# Antibody variants against a YjgF-like protein

The target was a YjgF-like protein from leotiomyceta: MSGTSKNQTFNPPGHDTWSPTYSHISSTPISATHKLISFAGQVGGNSTTRHVPGTLGEQVTLALSNVDRCMAAAGATKADIIQIRQYVVNLLPQDPVRAKLYTEWLGDAVKPPSTLIGVQSLAAPELLYEIEVVAVVESGRG

The starting antibody Fv, numbered sequentially along each chain, was: VH: QVQLVQSGAEVKKPGASVKVSCKAFGYTFYMSVIHWVRQAPGQGLEWVGWIFTFNGKTNYAQKFQGRVTMTRDTSISTAYMELSRLRSDDTAVYYCARDGEGLHYWDIWGQGTMVTVSS VL: DIQMTQSPSSVSASVGDRVTIACRASESISNHLNWYQQRPGKAPQLLIYATNRLQSGVPSRFSGSGSGTDFTLTINSLQPEDFATYYCQQYGDVSYTFGGGTKLEIK

Predicted structure:
Amino acid sequence: MSGTSKNQTFNPPGHDTWSPTYSHISSTPISATHKLISFAGQVGGNSTTRHVPGTLGEQVTLALSNVDRCMAAAGATKADIIQIRQYVVNLLPQDPVRAKLYTEWLGDAVKPPSTLIGVQSLAAPELLYEIEVVAVVESGRG
Amino acid sequence: QVQLVQSGAEVKKPGASVKVSCKAFGYTFYMSVIHWVRQAPGQGLEWVGWIFTFNGKTNYAQKFQGRVTMTRDTSISTAYMELSRLRSDDTAVYYCARDGEGLHYWDIWGQGTMVTVSS
Amino acid sequence: DIQMTQSPSSVSASVGDRVTIACRASESISNHLNWYQQRPGKAPQLLIYATNRLQSGVPSRFSGSGSGTDFTLTINSLQPEDFATYYCQQYGDVSYTFGGGTKLEIK
Repeated sequence: MSGTSKNQTFNPPGHDTWSPTYSHISSTPISATHKLISFAGQVGGNSTTRHVPGTLGEQVTLALSNVDRCMAAAGATKADIIQIRQYVVNLLPQDPVRAKLYTEWLGDAVKPPSTLIGVQSLAAPELLYEIEVVAVVESGRG
Repeated sequence: QVQLVQSGAEVKKPGASVKVSCKAFGYTFYMSVIHWVRQAPGQGLEWVGWIFTFNGKTNYAQKFQGRVTMTRDTSISTAYMELSRLRSDDTAVYYCARDGEGLHYWDIWGQGTMVTVSS
Repeated sequence: DIQMTQSPSSVSASVGDRVTIACRASESISNHLNWYQQRPGKAPQLLIYATNRLQSGVPSRFSGSGSGTDFTLTINSLQPEDFATYYCQQYGDVSYTFGGGTKLEIK
């Protein structure tokens, strides 16, 4: 009900959360013309079926698709991204599978600040990859 | 202690329905997935489906689509499986099991409920 | 659905033996395979998840290996309490499929 200072949270249609403890999308006005969109980390799984593919490449592809789904629901494009963080279980020194898929997904977008970290584990033993995105969008687009 | 306690044995005639309950103790039921698995006498294990207790969404094995309904009552930490239009080959022990701390592996199982379908 | 072929269907072994049980998937399931132990008259109990990770409280004589389509459960230094039926279970697609079971008999 209140205008430009209220944080709102929601989920994309058909993209359920994995638990009741969070939302996929937070939208907070930061000015009369812009809003800050925070996205929950996206993993390489289908939350409706609860299926997680077995390989890193499949999980990266699916996680990036889940980011696209969340961004579309928030009215964001890749050009609106201001921060990316990536978390990889047992990150390889060369990291060719993730790097190729991520580069192809990013395409011609502005290259945002990015953090890439190897981790011991994610929320479940099947999960190999998670990506966090923050965006700033104009208020009338989404 | 964490456990799942199921309702007692049932004897049914072909064409009837059965509803098996699975009550959870010792953990946060609201935030879990409950699977149902059956085992015919002397046979292996067969997955029936799951329910996400948080939102009530279900996923059923294709074989049981249209005959099985899974529900839950979070106020009493109980999941239910109802199987309709029973046949003699539905005779089995029906187990409930929960997802563990991760995905897709089931660390706690109920004791099982024998359902006998005979004319 | 992904079919799971488990072998052998039964095995007799002595205390202290090493026993290996095999499970084959009809298509690749990566490492998405669990092993369960079922003692007579009891519900199954999780032994191993994600191919080779031991569930809490499971003795280290149990181990799992494999990937893709071919998987094994190994019991080193077999103990009397290991008398049970063992099942593999895949979760490589949206359904869950079990192998036919291996009954382990202790001589």

All structures here were computer models, and every effect on binding was predicted from them rather than measured.

## Light-chain H32F

Light-chain H32F ranked far worse than the starting design. The histidine had hydrogen-bonded to the backbone of target Val52, which a phenylalanine side chain cannot do. That loss may have mattered, but the candidate could not be placed reliably on the target, leaving the cause uncertain.

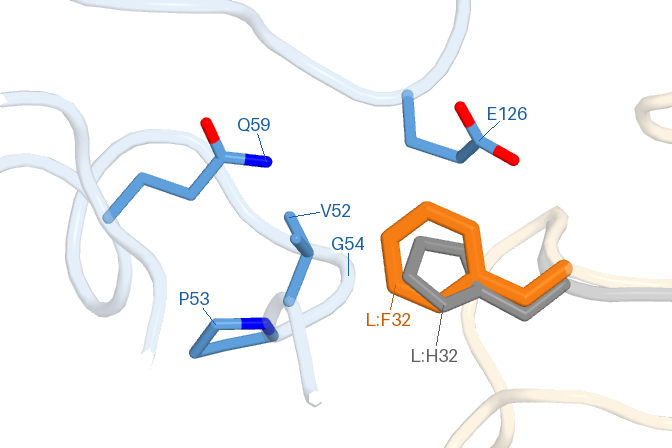
Light-chain H32F overlaid on the parent's pose near target Val52 and Glu126, with the old side chain gray, the new one orange and target residues blue. Dashes in these pictures mark polar contacts in a single prediction; the description keeps to bonds found in a majority of the models.

## Heavy-chain M31Y/G102W

Predicted affinity rose with heavy-chain M31Y/G102W, and this candidate became the parent. In CDR-H3, glycine had only grazed target Ala124 and Pro125, whereas tryptophan lay against Trp18, Val43, Ala123 and Leu127. In CDR-H1, tyrosine kept methionine's contact with target Pro20 but not Thr21.

Nearby, heavy-chain Glu101 reached target Ser19, and heavy-chain Leu103 left target Ala124. Covering a hydrophobic patch with a large ring seemed the likeliest benefit, although the pairing could not separate the two changes.

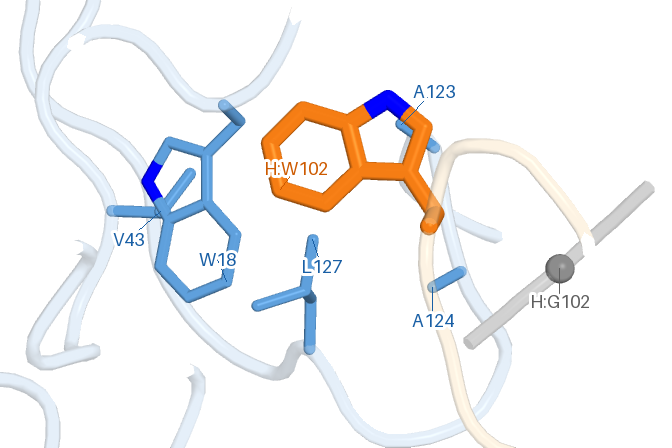
Heavy-chain G102W among target Trp18, Val43, Ala123 and Leu127, with the old binder overlaid on the new pose.

## Light-chain H32F on the new parent

This time, light-chain H32F left predicted binding about the same, and it was not kept. The histidine in this parent rested against target Glu126, with no bond to Val52 to lose. Phenylalanine kept that contact and added target Pro53 and Gly54. The same change could evidently fare very differently in another background.

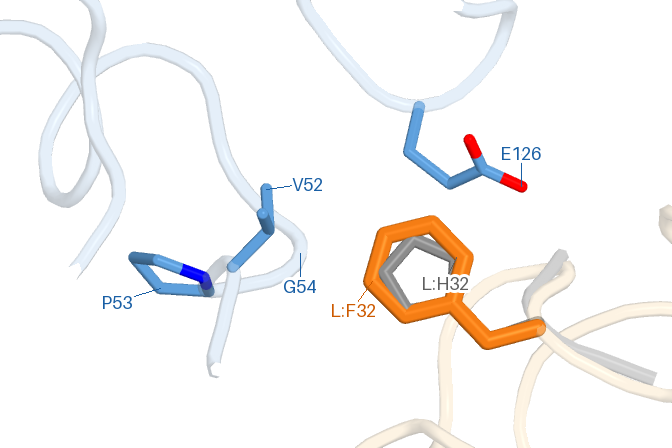
Light-chain H32F beside target Val52, Pro53, Gly54 and Glu126.

## Heavy-chain F52Y/light-chain Y91V

The candidate carrying heavy-chain F52Y/light-chain Y91V came out behind in the prediction. The new CDR-H2 tyrosine gave up target Trp18, leaned on Arg50, and hydrogen-bonded to both Arg50 and the Ser47 backbone. In CDR-L3, the short valine lost the old tyrosine's hydrogen bond and most of its contact with target Glu126. Either change could have been responsible, and neither was kept.

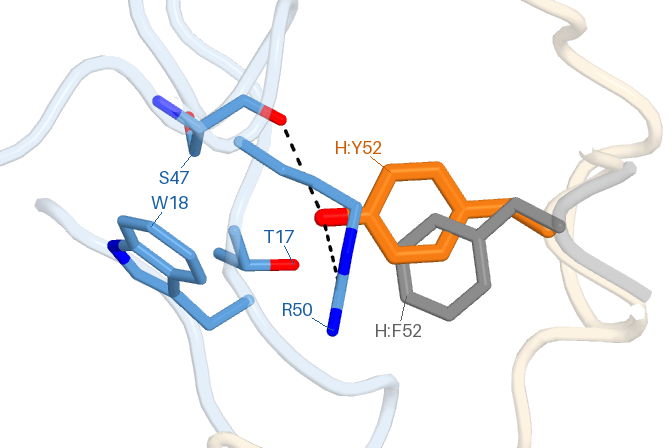
Heavy-chain F52Y with target Trp18, Ser47 and Arg50.

## Heavy-chain F54L

Heavy-chain F54L ranked about level with the parent, which stayed in place. Phenylalanine had covered target Ser19 and Pro20, while leucine merely brushed Asp16. Other heavy-chain contacts with target Pro20, Trp18 and Arg50 also disappeared. However, heavy-chain Tyr31 gained packing and hydrogen bonds with target Thr17, which may have compensated.

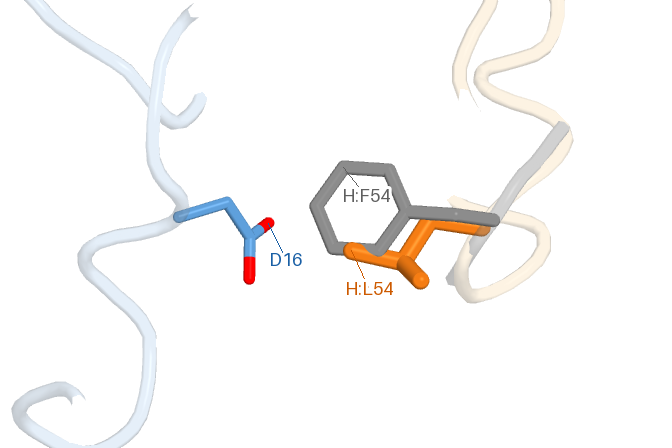
Heavy-chain F54L near target Asp16, with the old binder overlaid on the new pose.

## Light-chain H32Y

Predicted affinity hardly moved with light-chain H32Y, so histidine remained. Tyrosine retained the contact with target Glu126, reached Pro53 and Gly54, and hydrogen-bonded to the backbones of Val52 and Pro53. Meanwhile, light-chain Ser30 lost its hold on target Gly54, suggesting that CDR-L1 had traded one attachment for another.

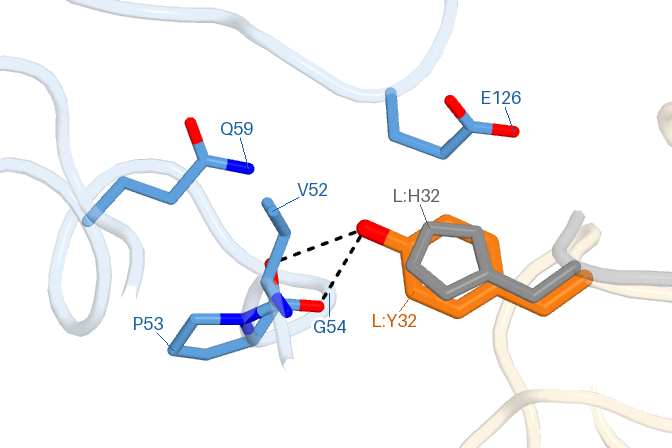
Light-chain H32Y alongside target Val52, Pro53, Gly54 and Glu126.

## Heavy-chain L103I

Heavy-chain L103I made little difference to the ranking and was set aside. Leucine had scarcely met target Arg50, while isoleucine hydrogen-bonded to it through its own backbone. Such a bond needs no particular side chain, so it probably reflected a small shift in the loop.

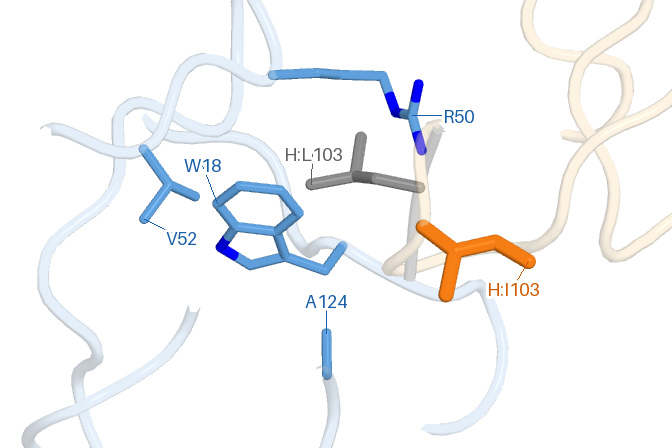
Heavy-chain L103I near target Trp18, Arg50 and Ala124.

## Heavy-chain F54T

Predicted binding was far weaker with heavy-chain F54T. Phenylalanine had lain against target Ser19 and Pro20, but no trustworthy model of the threonine complex emerged for comparison. Since leucine had been tolerated, this position may have needed hydrophobic bulk that small, polar threonine lacked.

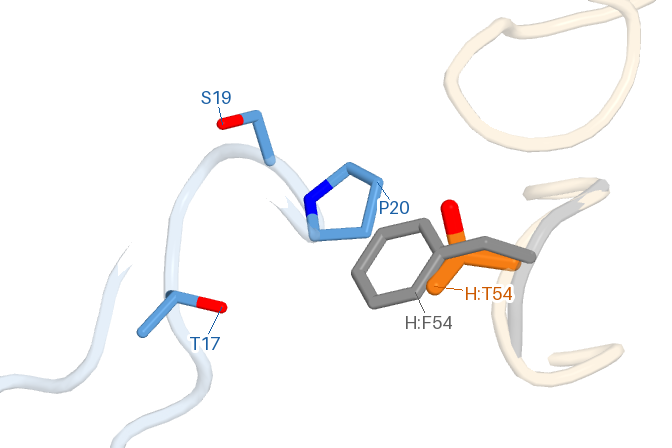
Heavy-chain F54T overlaid on the parent's pose beside target Thr17, Ser19 and Pro20.

## Light-chain S30D

With light-chain S30D, predicted affinity fell. Aspartate still touched target Gly54 but lost serine's hydrogen bond to its backbone, and it brought a negative charge close to target Glu58. Light-chain Val94 also lost contact with target His51. Charge repulsion and the missing bond were plausible causes, and serine stayed.

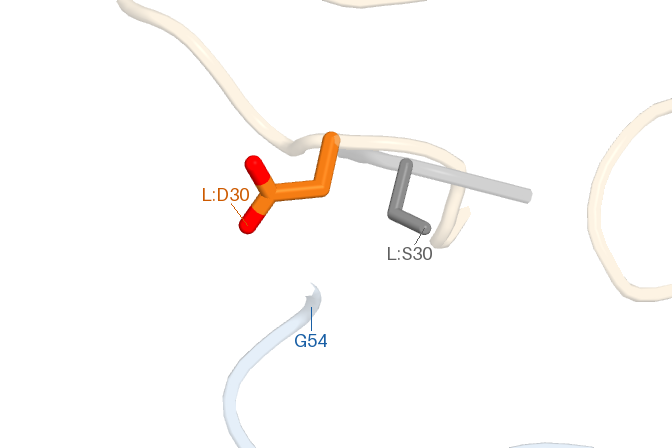
Light-chain S30D next to target Gly54.

## Heavy-chain Y30V/light-chain Y91Q

Heavy-chain Y30V/light-chain Y91Q roughly tied with the parent and was not carried forward. Valine largely withdrew from target Pro20, and glutamine gave up the hydrogen bond and close packing with target Glu126. Heavy-chain Phe54 left target Ser19, and the salt bridge from heavy-chain Asp99 to target Arg50 disappeared. Heavy-chain Trp102 gained target Tyr22, but the contacts did not fully explain why the losses cost so little.

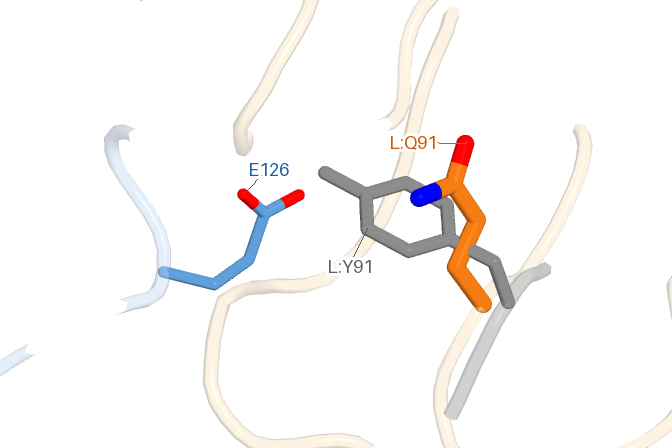
Light-chain Y91Q beside target Glu126.

## Heavy-chain D99S

Heavy-chain D99S came out ahead in the prediction and became the parent. Aspartate had formed a salt bridge with target Arg50, which serine hardly reached. Further along CDR-H3, Trp102 gained target Tyr22 and Leu103 regained target Ala124. A smaller, neutral residue may have let the loop settle more closely. Salt bridges can also be worth less than they look, because both charges must shed water to pair.

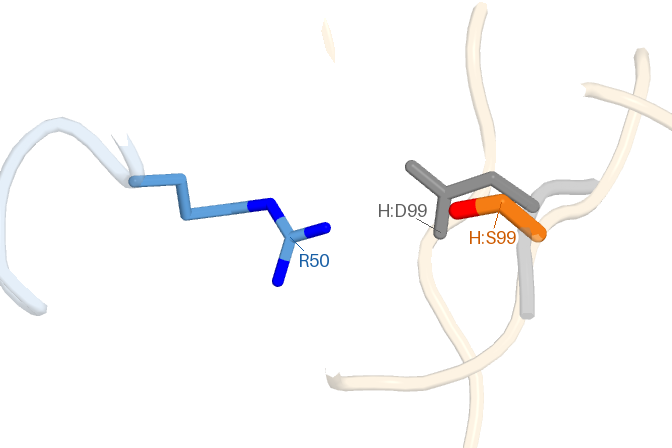
Heavy-chain D99S near target Arg50.

## Heavy-chain F52I

Predicted binding was stronger with heavy-chain F52I, making this candidate the next parent. Phenylalanine had touched target Trp18, whereas isoleucine rested against Arg50. The earlier tyrosine had also reached target Arg50, in a paired candidate that ranked lower, so that contact was no guarantee. The compact, branched shape perhaps fitted this space better.

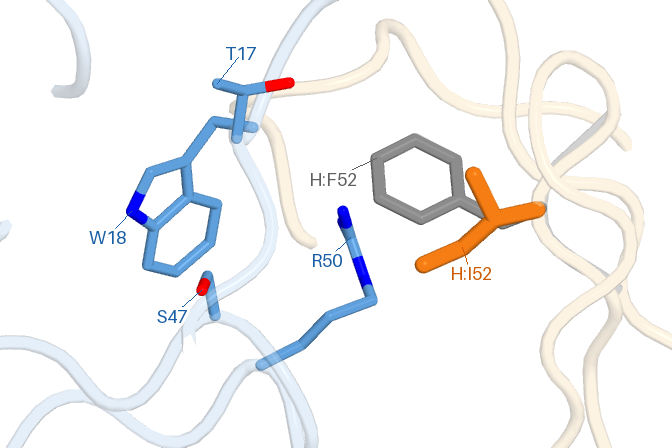
Heavy-chain F52I among target Thr17, Trp18, Ser47 and Arg50.

## Heavy-chain E101V

Heavy-chain E101V left predicted affinity essentially unchanged and was not adopted. Like glutamate, valine contacted target Trp18 and Ser19 and bonded to Arg50 through its backbone. The hydrogen bond to target Ser19 vanished, as did packing from heavy-chain Trp50 to target Thr49 and from heavy-chain His104 to target Arg50. Glutamate's charge thus appeared dispensable.

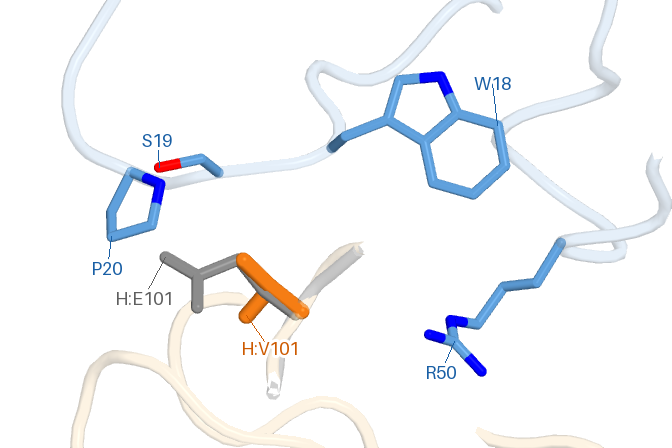
Heavy-chain E101V with target Trp18, Ser19 and Arg50.

## Heavy-chain H104Q

The ranking held steady with heavy-chain H104Q, and the parent was retained. Glutamine preserved histidine's hydrogen bond to the backbone of target Arg50 but not its packing against that residue. Both side chains can donate hydrogen bonds, which may explain why one could stand in for the other.

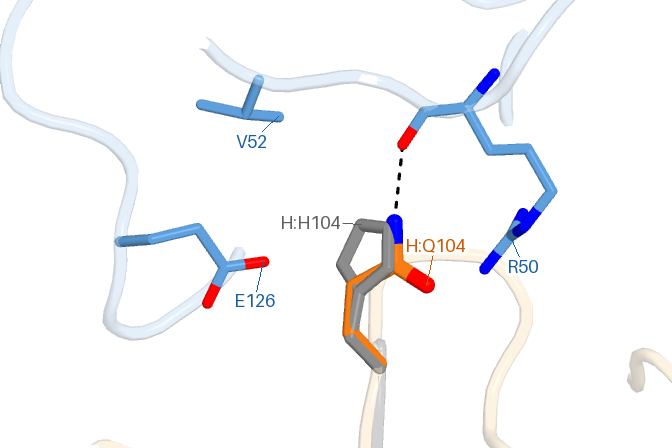
Heavy-chain H104Q near target Arg50, Val52 and Glu126.

## Heavy-chain Y31M

Heavy-chain Y31M, which restored the starting residue, ranked about the same as the parent, so tyrosine stayed. Both side chains lay against target Pro20 and Thr21. Although the background had since changed, this suggested that the earlier gain from heavy-chain M31Y/G102W owed little to the tyrosine.

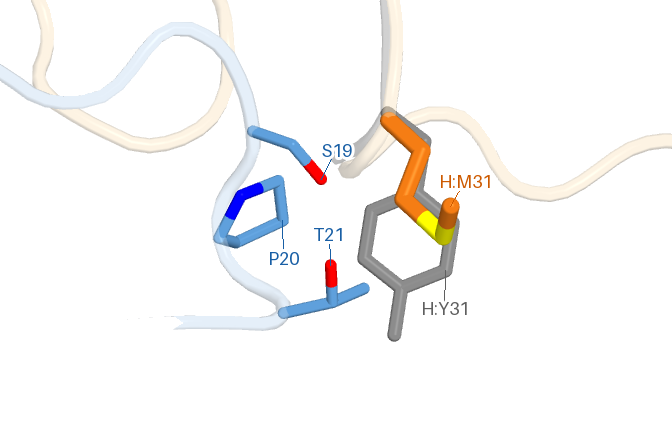
Heavy-chain Y31M beside target Ser19, Pro20 and Thr21.

## Heavy-chain W102N

Predicted affinity fell sharply with heavy-chain W102N. Tryptophan had spanned target Trp18, Tyr22, Val43, Ala123 and Leu127, while asparagine only skimmed Ala124. Neighboring contacts rearranged too: heavy-chain Leu103 exchanged its backbone bond to target Arg50 for packing, and heavy-chain Tyr105 reached target Pro125. Like glycine, asparagine seemed too small to cover the hydrophobic patch, and tryptophan was kept.

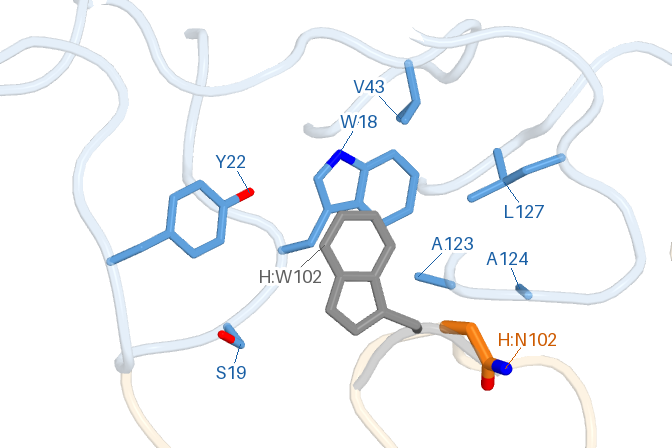
Heavy-chain W102N among target Trp18, Tyr22, Val43, Ala123 and Leu127.

## Heavy-chain Y31L

Heavy-chain Y31L came out roughly even in the prediction and did not replace the parent. Leucine kept tyrosine's contact with target Pro20 but lost Thr21, and heavy-chain His104 no longer packed against target Arg50. A nonpolar surface against the proline ring appeared sufficient here.

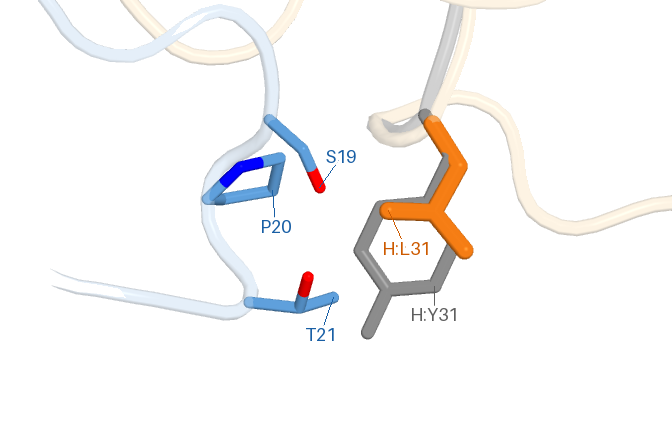
Heavy-chain Y31L next to target Ser19, Pro20 and Thr21.

## The design with heavy-chain M31Y/F52I/D99S/G102W

The best design overall carried heavy-chain M31Y/F52I/D99S/G102W and an unchanged light chain. It ranked far higher than the start, and its interface was modeled with confidence.

Its sequence was: VH: QVQLVQSGAEVKKPGASVKVSCKAFGYTFYYSVIHWVRQAPGQGLEWVGWIITFNGKTNYAQKFQGRVTMTRDTSISTAYMELSRLRSDDTAVYYCARSGEWLHYWDIWGQGTMVTVSS VL: DIQMTQSPSSVSASVGDRVTIACRASESISNHLNWYQQRPGKAPQLLIYATNRLQSGVPSRFSGSGSGTDFTLTINSLQPEDFATYYCQQYGDVSYTFGGGTKLEIK

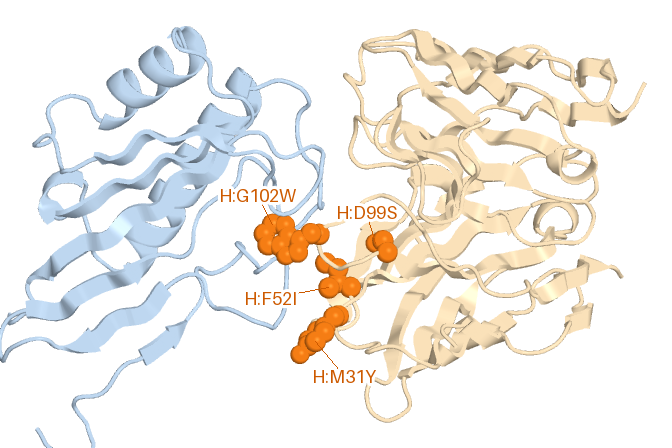
The whole complex, with the target pale blue, the binder pale orange and the side chains from heavy-chain M31Y/F52I/D99S/G102W as orange spheres.

## What the predictions favored

Most clearly, the predictions favored a large aromatic side chain at heavy-chain position 102, covering the target loops at Trp18, Tyr22, Val43, Ala123 and Leu127. They also favored hydrophobic bulk at heavy-chain position 54, near target Ser19 and Pro20. Around target Arg50, they preferred a branched isoleucine at heavy-chain position 52 and a small, neutral serine at 99, even at the price of a salt bridge.

Other positions were more forgiving. Heavy-chain position 31 accepted tyrosine, methionine or leucine, and heavy-chain positions 101, 103 and 104 tolerated replacements that hydrogen-bonded with target Arg50. Extra contacts from light-chain position 32 brought no predicted gain, and phenylalanine there was costly in the starting background.

The changes to avoid, by these predictions, were small polar residues at heavy-chain positions 54 and 102, a negative charge at light-chain position 30 near target Glu58, and the combination heavy-chain F52Y/light-chain Y91V.